# Fitting a helical minibinder to a SpoIIAA family protein

The surface this binder covers is made of helices and neighbouring loops, where aromatic rings and leucines lie among small polar residues and charged side chains. It belongs to a SpoIIAA family protein from Saccharospirillaceae. Nothing here is measured: every structure and every effect on binding is a prediction.

Target sequence: MAKGDIALKLPERFDFNHYQTFTDDYQKALGNGSVTRLVLDFSTVVYLDSSAIGMINMMYKKAKDANKTVCIRGAKGVAYDLLKLANIQKLIPME

Starting binder, 65 residues long: DSDDEEDEKLIKRLQKKLERLLEEFDEARKNGGDNIEEIKKKIQKENRKLFKVLEKVLERKAKRQ

The two are predicted to dock like this:
């Protein structure tokens, strides 16, 4: 991990039930002056729904406003397919 | 293909609506608004709509392979 990266590990089933935790986590990262890139860690994600996709888009907008970058790491299977279908890769690199 | 184009447009439209609802939820949460549960119900409704479209598209792509 590069200096200035912070990893946000996402739950196995990433959905709207995690809105508060996800929002609190990325807002803390965005307020940290030492952080330059948020890494969304999908390594354990098996399922996400459309609200999770919307939550990711909202986080991206706030990161851009804070002059920080975002990437997605470890997305696989159906989760990867859903992110691609939603065109997330046009905004957020998927590594 | 025209079916792929129509589905992509529908997905984008539903995603934008859901994003607006999430922004409203965030504002209501921060300001202690009385309509938090109403906004949550709208989010759940739009989530179901978008998910049905995403499932249909994934099934269609799987059949093409």

Each mutant is compared with the baseline, the best design so far. Replacements always refer to the binder.

## Along the binder's two helices

The starting design has no reliably modelled position on the target, so its residues have no contacts to report. Is D26W, in helix 1, likely to hurt the interaction?

Result: Yes, it is predicted to hurt. Trading a small acid for a bulky ring leaves the placement uncertain, so no contacts explain the loss.

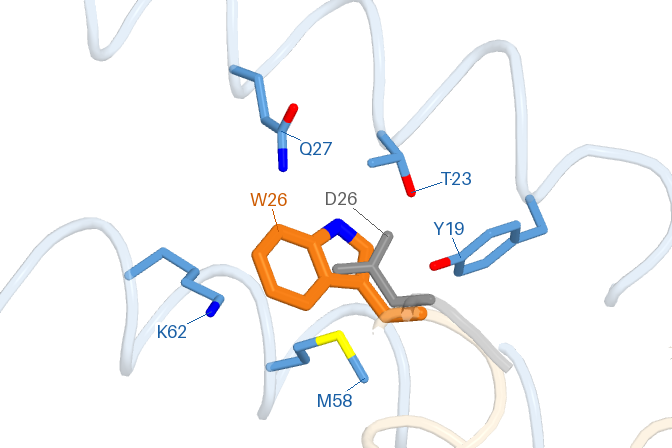
D26W near target Tyr19, Met58 and Lys62, with the old side chain gray, the new one orange and target residues blue. The close-ups each come from a single predicted structure, whose polar contacts are dashed; some don't hold up in repeat predictions, and the text doesn't count them.

Would L18I, also in helix 1, leave the binder binding any differently from the baseline?

Result: Yes, more weakly, by prediction. Isoleucine branches closer to the backbone and generally suits helices less well, though there is no dependable complex to check that idea against.

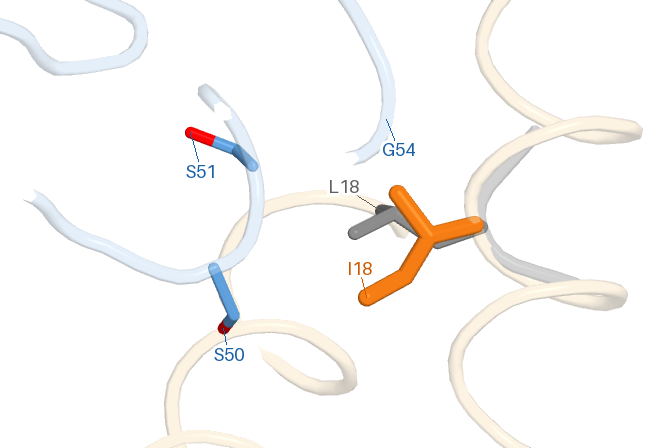
L18I beside target Ser50, Ser51 and Gly54.

Does combining E8A in helix 1 with N47I and L58M in helix 2 make a weaker binder?

Result: Yes, computed binding is weaker. The binder still has no settled position, and the blame cannot be divided among the replacements.

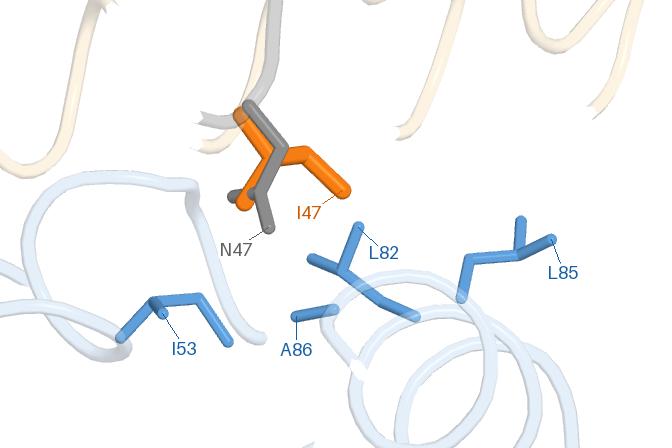
N47I with target Ile53, Leu82, Leu85 and Ala86, the old binder laid onto the new pose.

L22K puts a charge in place of a helix 1 leucine. Is it likely to harm binding?

Result: Yes, the prediction worsens. Losing a nonpolar side chain may be the cost, but the docking is too uncertain to say.

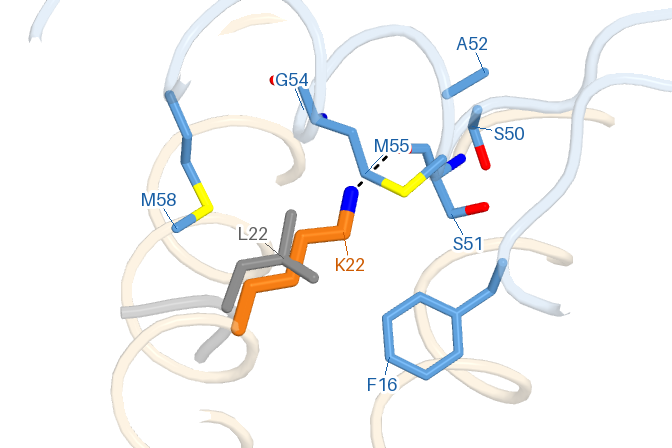
L22K among target Phe16, Ser51, Gly54 and Met55.

Would R29N in helix 1, together with L50Y and F51Y in helix 2, change how well the binder holds on?

Result: No, predicted binding is essentially the same. No clear binding arrangement emerges, and the starting design remains the baseline.

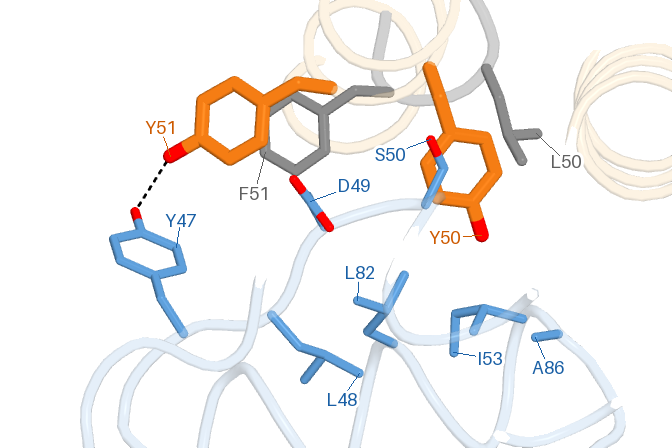
L50Y and F51Y near target Tyr47, Asp49, Ser50 and Leu82.

Does N47I alone, exchanging an amide for a hydrocarbon in helix 2, weaken the binder?

Result: Yes, it is expected to bind more weakly. A polar group may be useful here, although no trustworthy contacts show why.

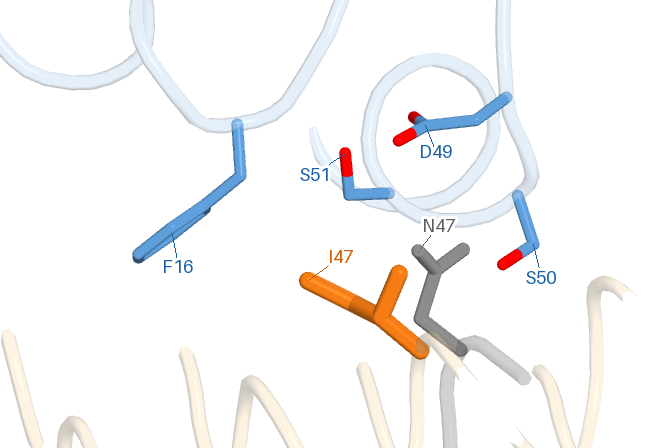
N47I beside target Phe16, Asp49, Ser50 and Ser51.

R29N alone swaps a long, positive helix 1 side chain for a short, neutral one. Is that likely to hurt?

Result: No, it is predicted to help greatly. The binder now takes a well-defined position, with its Asn29 hydrogen-bonding to target Gln20. The compact amide plausibly fits where arginine does not, and one or both tyrosines apparently cancel this benefit in the earlier combination. R29N is carried forward.

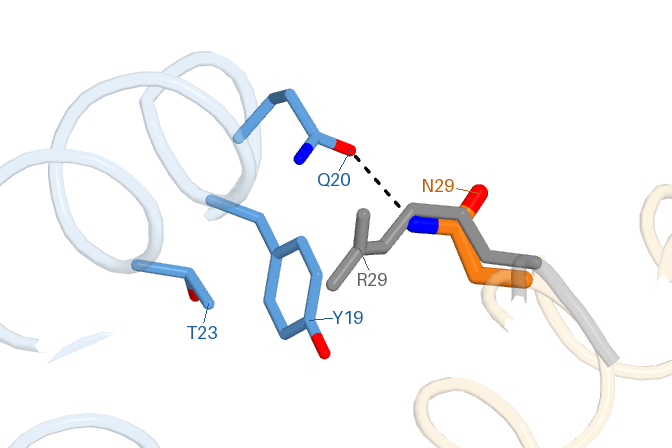
R29N near target Tyr19, Gln20 and Thr23.

## Around target Ser50 and the nearby leucines

In this baseline, binder Leu18 rests on target Ser50, and binder Asn29 bonds to target Gln20. Binder Asn47 hydrogen-bonds to target Asp49 and the backbone of Ser50 and Ser51. Would L18Y, N29S and N47H together alter binding?

Result: Yes, modelled binding is far weaker, and the defined placement is lost. The rings may crowd the target's serines, or binder Ser29 may fall short of its partner.

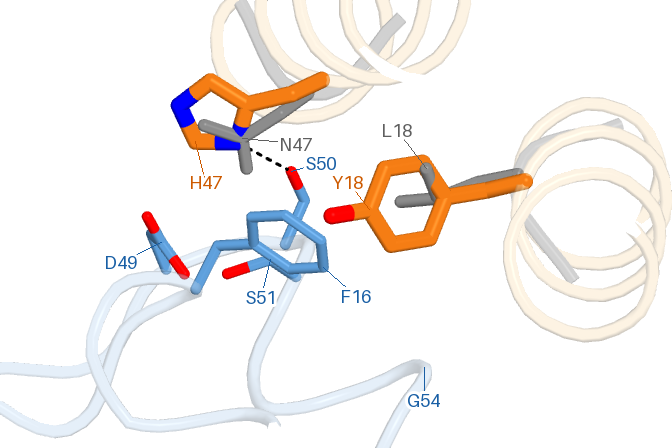
N47H and L18Y around target Asp49, Ser50, Ser51 and Gly54.

Binder Leu58, in helix 2, lies against target Asp81, Leu82 and Leu85. Does L58V make a weaker binder?

Result: Yes, much weaker in the prediction, with no reliable docking. Valine is also nonpolar, but is probably too short to reach this patch.

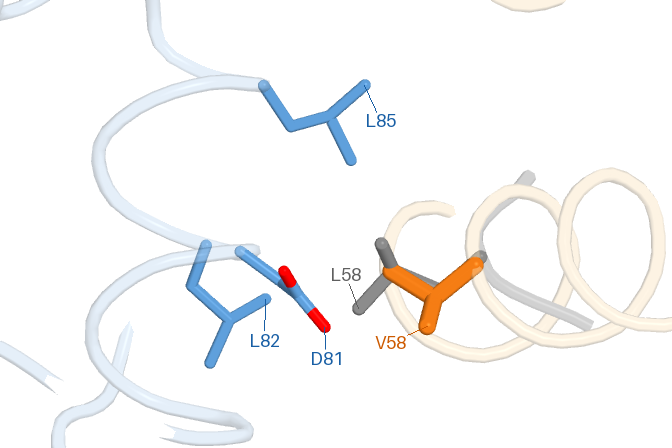
L58V facing target Asp81, Leu82 and Leu85.

Binder Gln15, in helix 1, hydrogen-bonds to the backbone of target Ala86. In helix 2, Asn47 engages target Asp49 through Ser51, and Leu54 touches target Leu82 and Leu85. Are Q15N, N47S and L54H likely to hurt?

Result: Yes, predicted binding falls. Binder Asn15 has no steady partner, and Ser47 keeps the backbone bonds but loses target Asp49. Binder His54 retains the leucine contacts and adds a hydrogen bond to target Ser50. The shortened side chains may cost more than the new contacts repay.

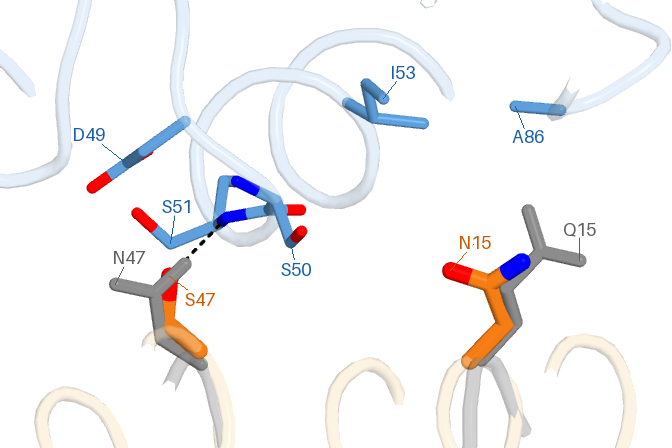
N47S and Q15N with target Asp49, Ser50, Ser51 and Ala86.

In helix 1, binder Glu19 hydrogen-bonds to target Asn57 and forms a salt bridge with Lys61, while binder Phe25 meets target Phe16 and Tyr19. Would E19W and F25G, plus N47Q opposite target Asp49, make any difference?

Result: Yes, binding is computed to be far weaker, and the placement becomes uncertain. Glycine removes an aromatic contact and tends to loosen helices, but any of the replacements could contribute.

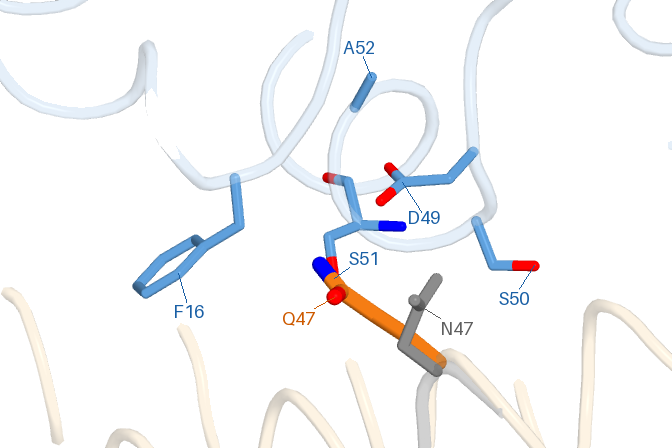
N47Q near target Asp49, Ser50 and Ser51, the mutant laid onto the earlier design's pose.

Binder Phe51, in helix 2, touches target Tyr47, Asp49 and Leu82, and its backbone hydrogen-bonds to target Ser50. Does F51T weaken the binder?

Result: No, it is predicted to bind far more strongly. Threonine keeps that backbone bond and adds hydrogen bonds to the side chain and backbone of target Ser50. A small hydroxyl-bearing residue seems to suit this polar spot better than a large ring. F51T joins the baseline.

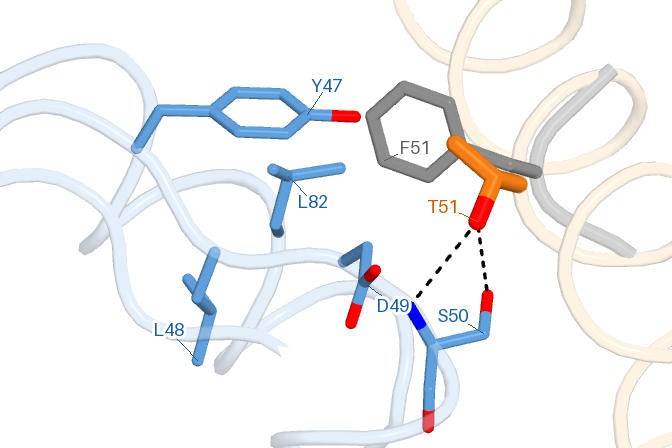
F51T beside target Tyr47, Asp49, Ser50 and Leu82.

Binder Asn47 now hydrogen-bonds to the side chains of target Asp49 and Ser51 and the backbone of Ser50 and Ser51. Is N47Q alone likely to hurt?

Result: Yes, the predicted loss is large. Glutamine still touches target Asp49 and Ser51, but the hydrogen bonds disappear. Its extra methylene probably carries the same amide out of alignment.

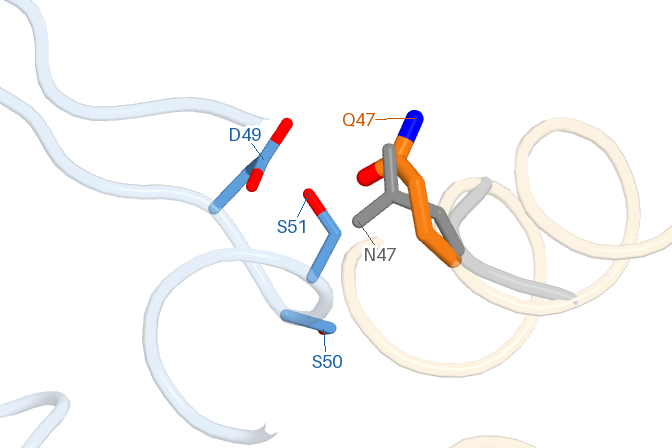
N47Q against target Asp49, Ser50 and Ser51.

## Target Phe16 and the helix carrying Gly54

Binder Lys40, in helix 2, leans on target Phe16. Would K40Q change binding?

Result: No, essentially no change is predicted. Glutamine only grazes the ring, suggesting that this contact matters little. The baseline keeps lysine.

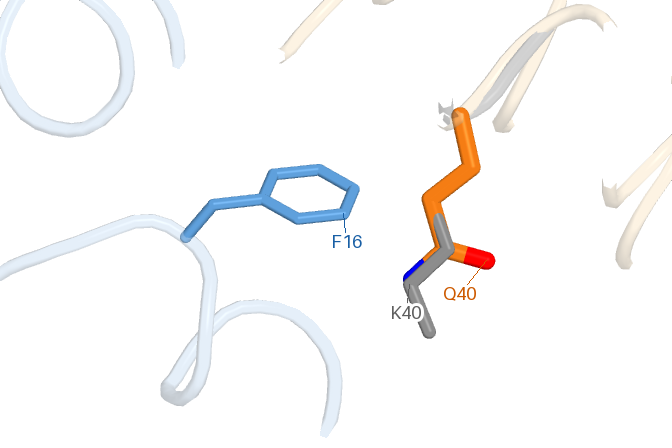
K40Q next to target Phe16.

Binder Leu22 sits against target Phe16 and Gly54. Does L22Y make a weaker binder?

Result: Yes, far weaker as modelled, with no dependable placement. The target's glycine allows a close approach, which may leave too little room for tyrosine.

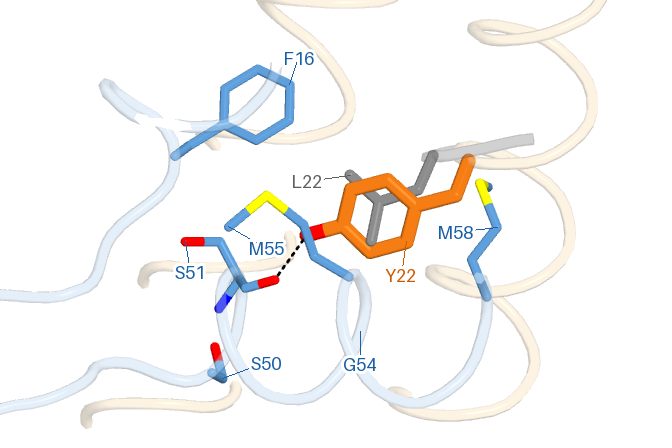
L22Y among target Phe16, Gly54, Met55 and Met58.

Binder Leu50 contacts target Ser50. Is L50R likely to damage the interaction?

Result: Yes, severely, according to the prediction. Arginine gains a hydrogen bond to that serine, but binder Thr51 loses its own backbone's bond to it. Binder Ile11 also loses contact with target Leu85, and binder Gln15 its bond to target Ala86. Accommodating arginine may shift the binder, so one new bond need not mean a better interface.

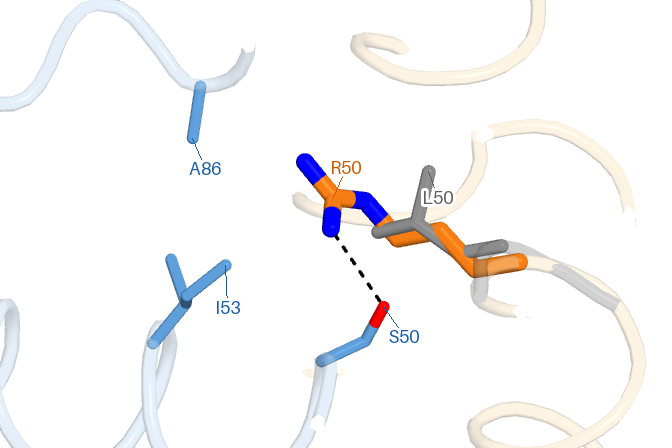
L50R near target Ser50, Ile53 and Ala86.

Binder Glu19 pairs with target Asn57 and Lys61, binder Lys30 in helix 1 sits near the like charge of target Lys62, and binder Ile43 in helix 2 touches target Phe16. Would E19F, K30N and I43V together change binding?

Result: Yes, stronger binding is predicted. Binder Phe19 lies across target Ile53, Gly54 and Asn57, binder Asn30 has no lasting contact, and binder Val43 still meets target Phe16. Added nonpolar packing and relief of charge repulsion could both help, though neither is tested alone. All three replacements enter the baseline.

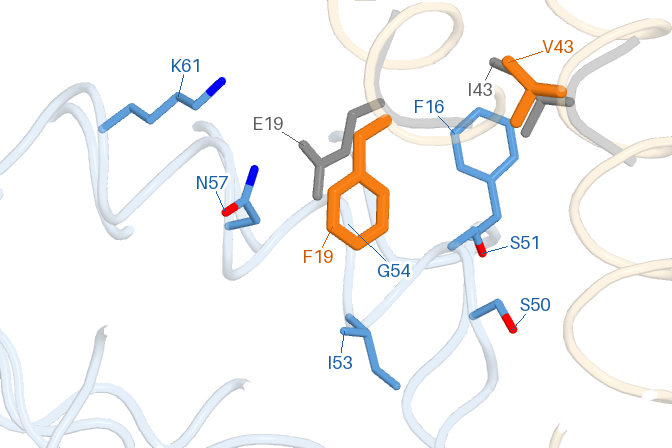
E19F and I43V with target Phe16, Ile53, Gly54, Asn57 and Lys61.

## The contact face of binder helix 2

Binder Asn47 bonds to target Asp49 and the adjoining serines' backbone, binder Glu55 hydrogen-bonds to target Tyr47, and binder Leu58 covers target Asp81, Leu82 and Leu85. Do N47T, E55Y and L58I weaken binding?

Result: No, computed binding is about unchanged, and the baseline stays. Binder Thr47 trades the asparagine's hydrogen bonds for bonding to the side chain of target Ser51, while binder Ile58 keeps the leucine's partners. Binder Tyr55 contacts target Tyr47, Val78 and Leu82 and bonds to the backbone of Leu48. Gains and losses may cancel.

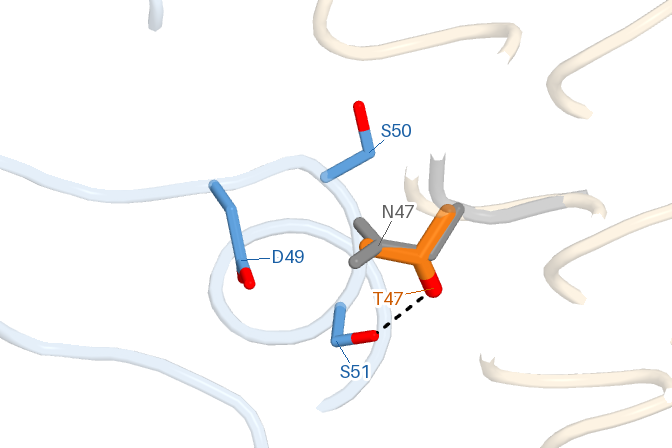
N47T beside target Asp49, Ser50 and Ser51.

Binder Leu50 still rests on target Ser50. Is L50M likely to hurt?

Result: No, the interaction is expected to stay much the same. Methionine keeps that contact, probably because it is similarly sized and uncharged. The baseline retains leucine.

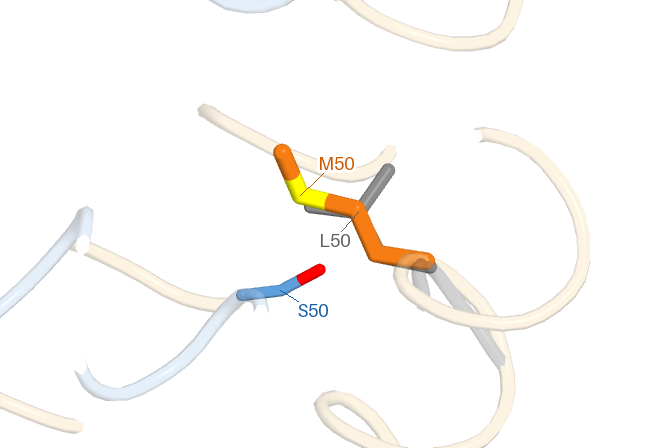
L50M next to target Ser50.

## The whole interface

The best design carries E19F, R29N, K30N, I43V and F51T. Its interface is confidently modelled, and it is predicted to bind far better than the start.

Final sequence: DSDDEEDEKLIKRLQKKLFRLLEEFDEANNNGGDNIEEIKKKVQKENRKLTKVLEKVLERKAKRQ

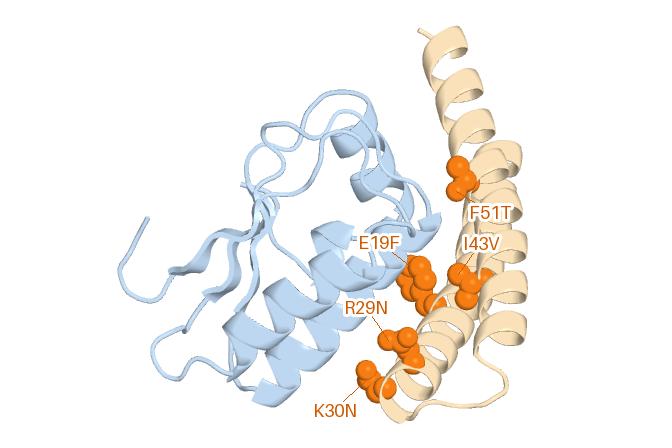
The final complex, with the target pale blue, the binder pale orange and side chains that differ from the start as orange spheres.

The predictions favor compact polar side chains at specific binder positions: Asn29 for target Tyr19 and Gln20, Thr51 for target Ser50, and Asn47 where target Asp49 leads into a helix. Asn29 and Thr51 each bring a large gain as single replacements. Threonine at binder position 47 appears tolerable, but is seen only alongside other changes.

Around these hydrogen bonds, the predictions favor nonpolar side chains of matching size. These are leucine at binder position 22 against target Phe16 and Gly54, leucine or methionine at binder position 50, and leucine, or perhaps isoleucine, at binder position 58 against target Leu82 and Leu85. Binder Phe19, Asn30 and Val43 are favored as a group.

In the binder, the predictions argue against lengthening Asn47 to glutamine or making it isoleucine, shortening Leu58 to valine, putting lysine or tyrosine at 22, tryptophan at 26 or isoleucine at 18, and using arginine at 29 or 50. On this surface, a side chain's reach appears to matter as much as its chemistry.